# Recognition of a lumazine-binding protein by a nanobody

The site on this lumazine-binding protein poses a problem of mixed chemistry. Charged side chains, exposed backbone and nonpolar groups lie close together, and a binder must compensate for the water it strips from each polar group it covers. All structures and binding outcomes here come from prediction rather than experiment.

Target sequence: MNNTRIFVLVFLLAINFAYAQNSGEEMVKRTIDSFFEAFHQQDSMALKETVSKDIVLQTIGKDADGREVVKTDNFSHFLRSIVSIPVTTKFEEKIKSYNIQIDGAMANAWTNYEFWVNDSFSHCGVNSFQLFNDQGTYKIIYLIDTRRKEGCE

Starting nanobody: EVQLVESGGGLVQPGGSLRLSCAASGFPFDNHSMSWVRQAPGKGLEWVATIDSDGSLTYYVDSVKGRFTISRDNAKKSLYLQMNSLRAEDTAVYYCARILMFNFEPGDERFFDHRGQGTLVTVSS

Predicted structure:
């Protein structure tokens, strides 16, 4: 196999790998976007379709002594809280960036976000997602977030 | 009908203590984060403290940290504010508020649903 044939073969393999990686990243983005679309529409059934049955939801907050702690939320409680928001309140989580890594059936995503209420800025932070490819569709299995008003981009 | 009824205010000397209560009805109390806010004479509303729906997370304005403690009893549908080492600048009408947002920044007044008459706290010698 001469150098030209080796270069062409290596180049073709690299193109195919890039297409596969890009397709997987688009699938992950679609799940995350569907989750926030359902969140913005306060649609609990659509929210359930983007997550695993045993999803873990967490947030970083502060305890009574001002120490940062991890709080685990119950997903059913999360759903009830979403549908309790008055329909006259417009809210939006705007994803500012995606950083996605894929290893077979596992993926993660690191997303910077801004949260807006009635077209006014509220706060920013990061979502950290873990996802599992469940028979051709990524499902969110773990989500933890931070929130802050300072150091926003 | 959603009701929030504050009580426990009064006249107290500097360095004294008071415990405020808020009785909630007409909504699923354990689904909501709750806040205390206050309005000093001639001033706007100031956020004081927030507690999440199960009581595991609490947040305070800097001026009350270490002196005030927010707590809740979901079985009694009640919110509390223990105020210690009171100062003249703590003089205000205190209101409880339910939070109308899941993903909120503590102290963001846009999410406060306050509708009670409040309870007056006067700190004066």
């Amino acid at each position: 196999m001469n150098n030209t044939r080796i270069f062409v073969l290596v180049f073709l393999l690299a193109i195919n790998f890039a297409y596969a990686q890009n397709s997987g990243e688009e699938m992950v983005k679609r799940t995350i976007d569907s989750f926030f679309e359902a969140f913005h529409q306060q649609d609990s059934m659509a929210l359930k379709e983007t997550v695993s049955k045993d999803i873990v939801l967490q947030t970083i907050g502060k305890d009574a002594d001002g120490r940062e702690v991890v709080k685990t939320d119950n997903f059913s409680h999360f759903l009830r809280s979403i549908v309790s928001i008055p329909v006259t309140t417009k809210f939006e989580e705007k994803i500012k960036s995606y950083n996605i890594q894929i290893d077979g059936a596992m993926a993660n995503a690191w997303t910077n976000y801004e949260f807006w209420v009635n077209d006014s800025f509220s706060h920013c932070g990061v979502n950290s997602f873990q996802l599992f490819n469940d028979q051709g569709t990524y499902k969110i299995i773990y989500l933890i977030d931070t929130r802050r008003k300072e150091g926003c981009e | 009908e959603v009701q929030l009824v504050e009580s426990g205010g009064g006249l107290v000397q500097p360095g004294g203590s008071l415990r405020l209560s808020c009785a909630a009805s007409g909504f699923p109390f354990d689904n909501h984060s709750m806040s205390w806010v206050r309005q000093a004479p001639g001033k706007g509303l100031e956020w004081v403290a927030t507690i999440d729906s199960d009581g595991s997370l609490t947040y305070y304005v800097d001026s009350v940290k270490g002196r005030f403690t927010i707590s809740r009893d979901n079985a009694k549908k009640s919110l509390y504010l223990q105020m210690n080492s009171l100062r003249a600048e703590d003089t205000a009408v205190y209101y409880c508020a339910r939070i109308l947002m899941f993903n909120f920044e503590p102290g963001d007044e846009r999410f406060f649903d306050h509708r009670g008459q409040g309870t007056l706290v006067t700190v004066s010698s």

Each chain is numbered sequentially, without an antibody numbering scheme. Every candidate is made by mutating the reference, the best binder so far.

## The target's strand edge and helix face

Think of Y to L at position 59 as a large downgrade to predicted binding. This CDR2 tyrosine rests against target K62, on a strand. The leucine candidate cannot be placed reliably, so a need for the aromatic ring is only an inference.

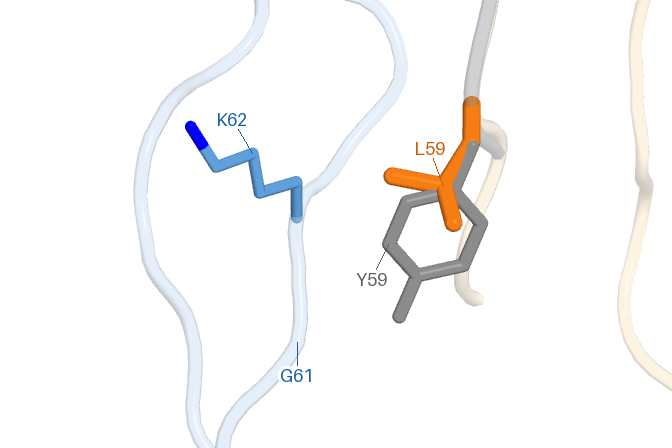
Y to L at position 59, laid onto the earlier pose, with the old side chain gray, the new one orange and target G61 and K62 blue. Dashes in these pictures mark polar contacts in a single prediction; the text goes by what most predictions agree on, which may be fewer bonds.

Per the model, N to V at position 31 moves binding upward, giving a new reference. In CDR1, asparagine only grazes H77, R80 and S81 of the target helix, whereas valine nestles against them. A compact nonpolar group seems to suit this surface. Binder D30 also gains a salt bridge to target R80, and binder H32 a hydrogen bond to target S84.

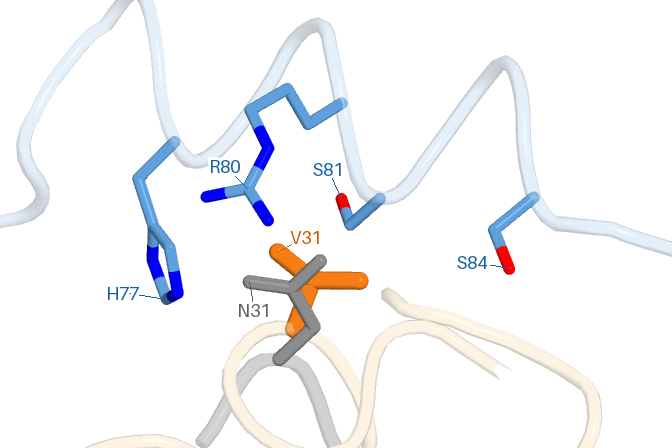
N to V at position 31, with target H77, R80, S81 and S84.

With V to E at position 31, binding is expected to suffer. Glutamate pairs with target R80 but leaves S81, and binder D30 loses its own bridge to that arginine. The neighbouring acids may compete for one partner.

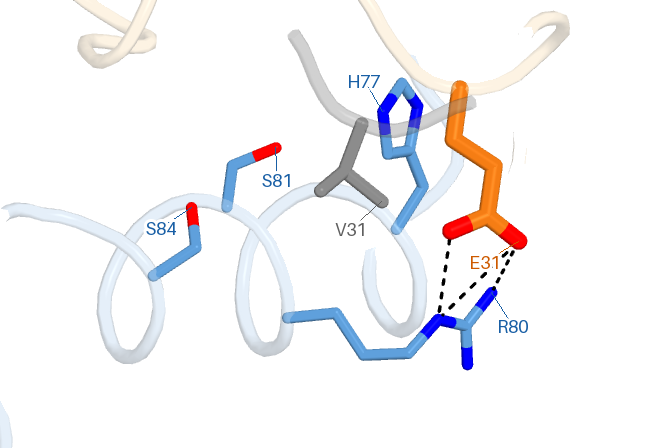
V to E at position 31, with target H77, R80, S81 and S84.

Against the reference, V to Q at position 31 loses heavily on predicted binding. Glutamine touches only target R80, and the binder's D30 salt bridge and H32 hydrogen bond disappear. It plausibly shares glutamate's poor fit without the compensating charge.

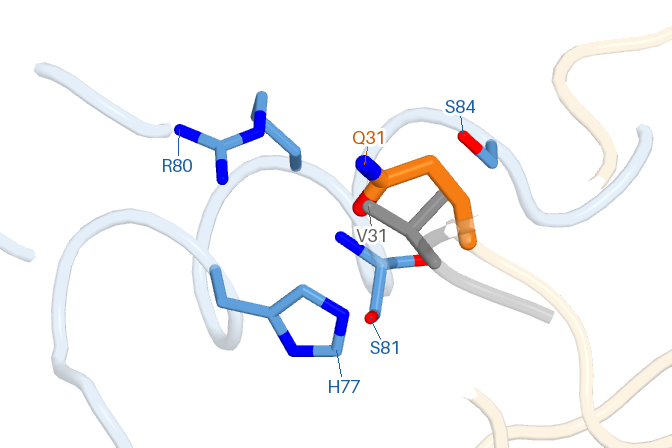
V to Q at position 31, with target H77, R80, S81 and S84.

The candidate with P to I at position 28 is a weaker predicted binder than the reference. Proline skims target R80 and S84. Isoleucine leans on R80, but binder D30 and H32 lose their polar links to these residues. Proline's rigidity may help position the loop.

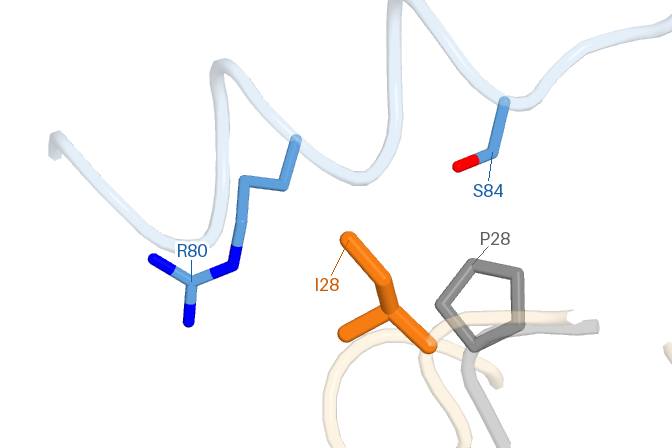
P to I at position 28, with target R80 and S84.

Think of L to V at position 57 with Y to W at position 59 as neutral for predicted binding, leaving the reference unchanged. Valine gives up leucine's contact with target K71, while tryptophan replaces tyrosine's packing against target K62 with a hydrogen bond to its backbone. The effects may cancel, but neither is tested alone.

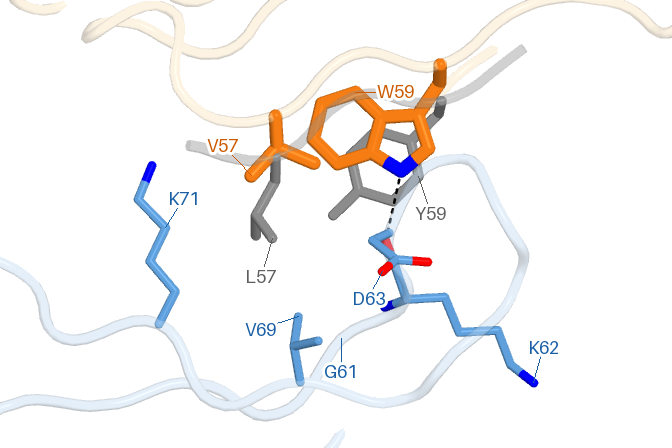
L to V at position 57 and Y to W at position 59, with target G61, K62, D63, V69 and K71.

Modelled binding moves downward after D to H at position 30. Aspartate pairs with target R80 and bonds through its backbone to target H77, whereas histidine merely lies against H77. The missing negative charge is a likely cause.

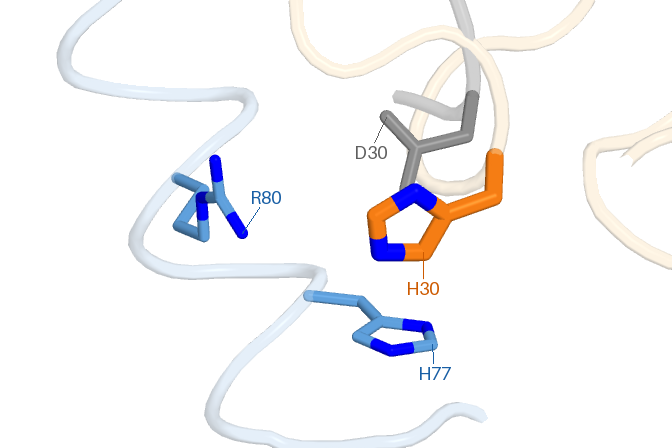
D to H at position 30, with target H77 and R80.

## The nonpolar patch and its polar surroundings

With F to D at position 111, binding is predicted to be compromised. This CDR3 phenylalanine covers target V117, while aspartate only brushes target S122 and K149. A carboxylate is costly to dehydrate and presumably makes a poor partner for valine.

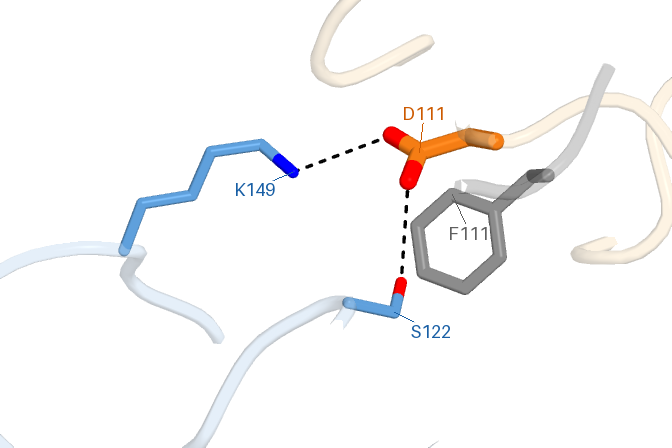
F to D at position 111, with the old binder laid onto the new pose beside target S122 and K149.

Against the reference, S to G at position 53 loses on computed binding. Serine makes only glancing contact with target K71 and H77, and glycine just with K71, which explains little. Added flexibility may contribute, since binder D30 loses its backbone bond to target H77.

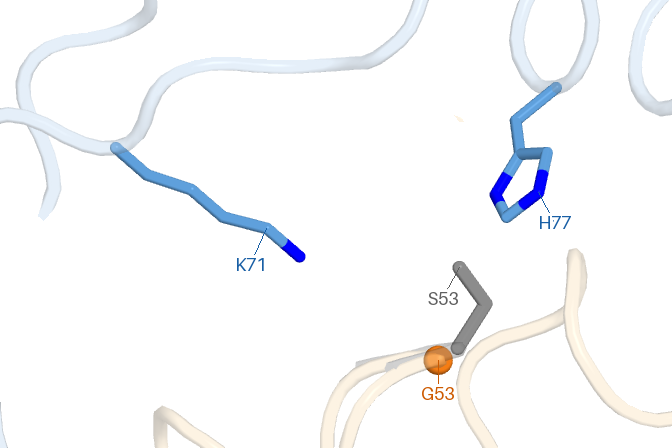
S to G at position 53, with target K71 and H77.

The candidate combining D to E at position 54 and F to V at position 102 is a weaker binder in the model. Glutamate keeps the salt bridge to target K71. Valine still meets target F39, F78 and I82, and its backbone bonds to target R147. It may fill the space less completely, but neither mutation can be singled out.

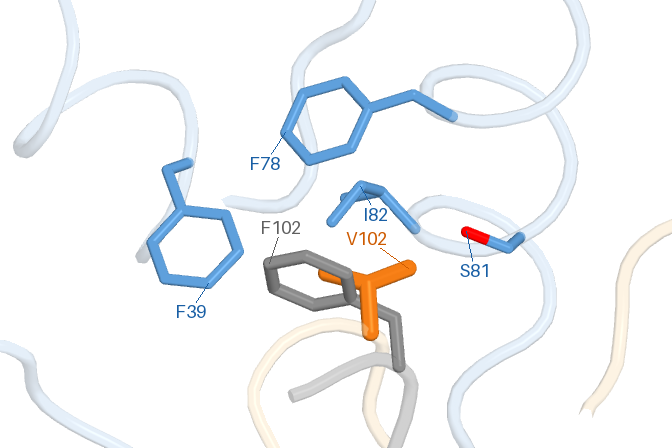
F to V at position 102, with target F39, F78, S81 and I82.

Think of T to H at position 58 with F to L at position 111 as a predicted upgrade, and both enter the reference. Where threonine scarcely engages, histidine lies against target D63 and A64 and forms a backbone-to-backbone hydrogen bond with K62. Leucine preserves the nonpolar contact with target V117. The visible gains lie in CDR2, though the credit belongs to the pair.

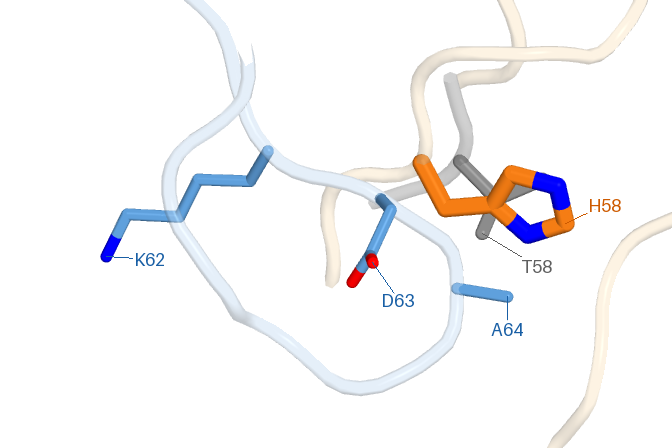
T to H at position 58, with target K62, D63 and A64.

Per the model, P to I at position 106 with R to T at position 110 sends binding sharply downward. Arginine donates hydrogen bonds to the backbone of target S120 and F121, while the shorter threonine makes no lasting contact. Isoleucine adds only a faint touch on target K149, where proline has none. Losing arginine is the likelier cause, although it is not isolated.

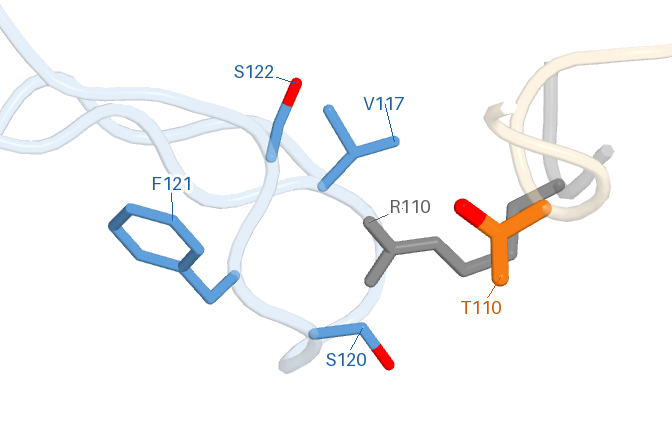
R to T at position 110, with target V117, S120, F121 and S122.

With L to F at position 100, binding is expected to weaken. Leucine sits against target P86, whereas phenylalanine reaches I85, T89 and V117. Binder D30 and S53 meanwhile lose hydrogen bonds to target H77, suggesting that the ring fits at the expense of contacts elsewhere.

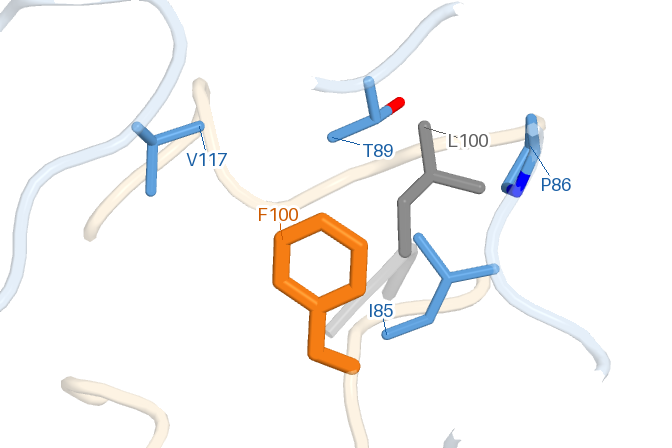
L to F at position 100, with target I85, P86, T89 and V117.

## Side-chain shape at the helix, loop and aromatic cluster

Against the reference, V to I at position 31 ties on predicted binding, so valine stays. Isoleucine covers the same target residues, H77, R80 and S81, although binder D30 and H32 lose polar links. Branched nonpolar side chains of either size appear to fit.

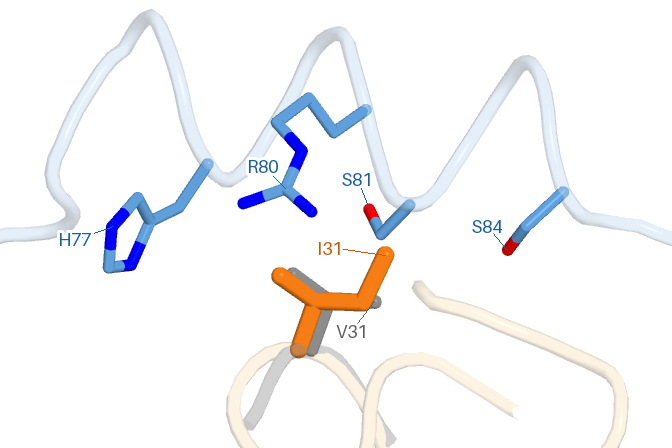
V to I at position 31, with target H77, R80, S81 and S84.

The candidate with H to W at position 58 is a stronger predicted binder and becomes the reference. Tryptophan surrenders histidine's backbone bond to target K62 and only grazes A64. The pose shifts, however, and binder Y59 now bonds to the target's K62 backbone and rests against D63. The benefit therefore seems indirect.

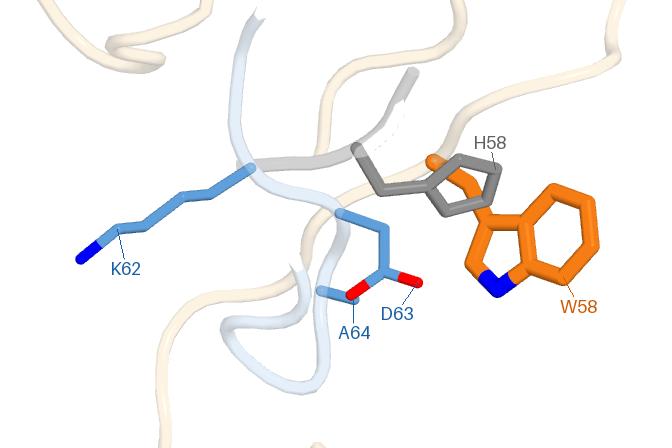
H to W at position 58, with target K62, D63 and A64.

Think of W to T at position 58, which restores the starting residue, as a downgrade to modelled binding. Neither side chain makes firm contact, but with threonine, binder Y59 comes away from target D63 and A64. This supports the inference that tryptophan helps seat its neighbour.

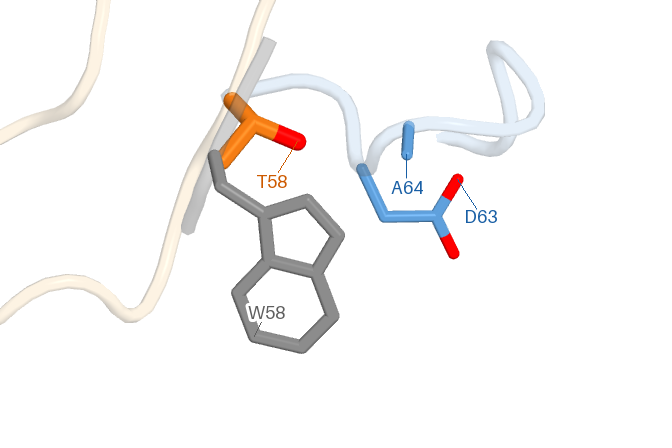
W to T at position 58, with target D63 and A64.

Computed binding falls steeply after M to P at position 101. Methionine reaches among target F39, I85, F91 and F115, where a flexible, polarizable chain suits the aromatic rings. Proline meets only target S81 and I85. It is probably too short for the cluster and may also distort CDR3.

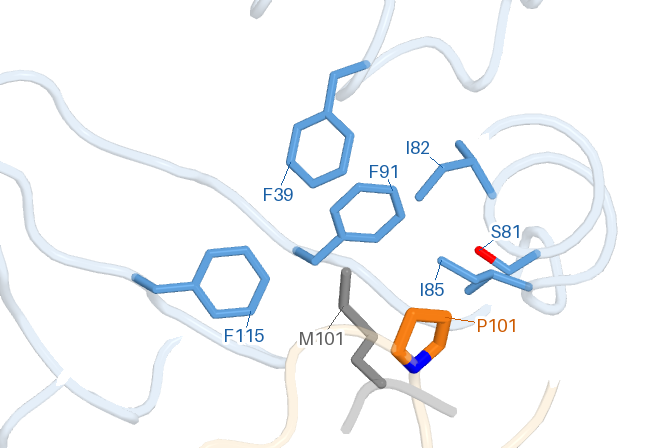
M to P at position 101, with target F39, S81, I82, I85, F91 and F115.

## The whole interface

The best of the series carries N to V at position 31, T to W at position 58 and F to L at position 111. Its predicted binding is far better than that of the starting nanobody, and its interface is modelled with confidence.

Final nanobody: EVQLVESGGGLVQPGGSLRLSCAASGFPFDVHSMSWVRQAPGKGLEWVATIDSDGSLWYYVDSVKGRFTISRDNAKKSLYLQMNSLRAEDTAVYYCARILMFNFEPGDERLFDHRGQGTLVTVSS

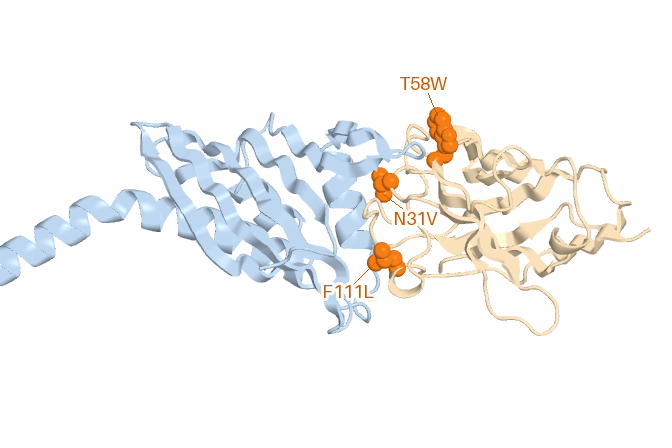
The final complex, with the target pale blue, the binder pale orange and side chains that differ from the start as orange spheres.

The predictions favor a binder that matches each part of the site separately. Along the target helix, they prefer valine or isoleucine at binder position 31, with P28 retained and D30 paired with target R80. In CDR2, they favor tryptophan at position 58 beside an aromatic residue at 59, with S53 retained and the acids D52 and D54 facing target K71. In CDR3, they favor methionine at 101 for the target's aromatic cluster and a nonpolar residue at 111 for target V117. Paired mutations also suggest keeping binder F102, and binder R110 for its bonds to the target backbone.

The changes to avoid, on these predictions, are polar side chains at binder position 31, leucine at 59, an acid at 111, proline at 101 and loss of the charge at 30 or, probably, 110. Bulk that adds local contact while disturbing other polar bonds, as at positions 28 and 100, is also disfavored.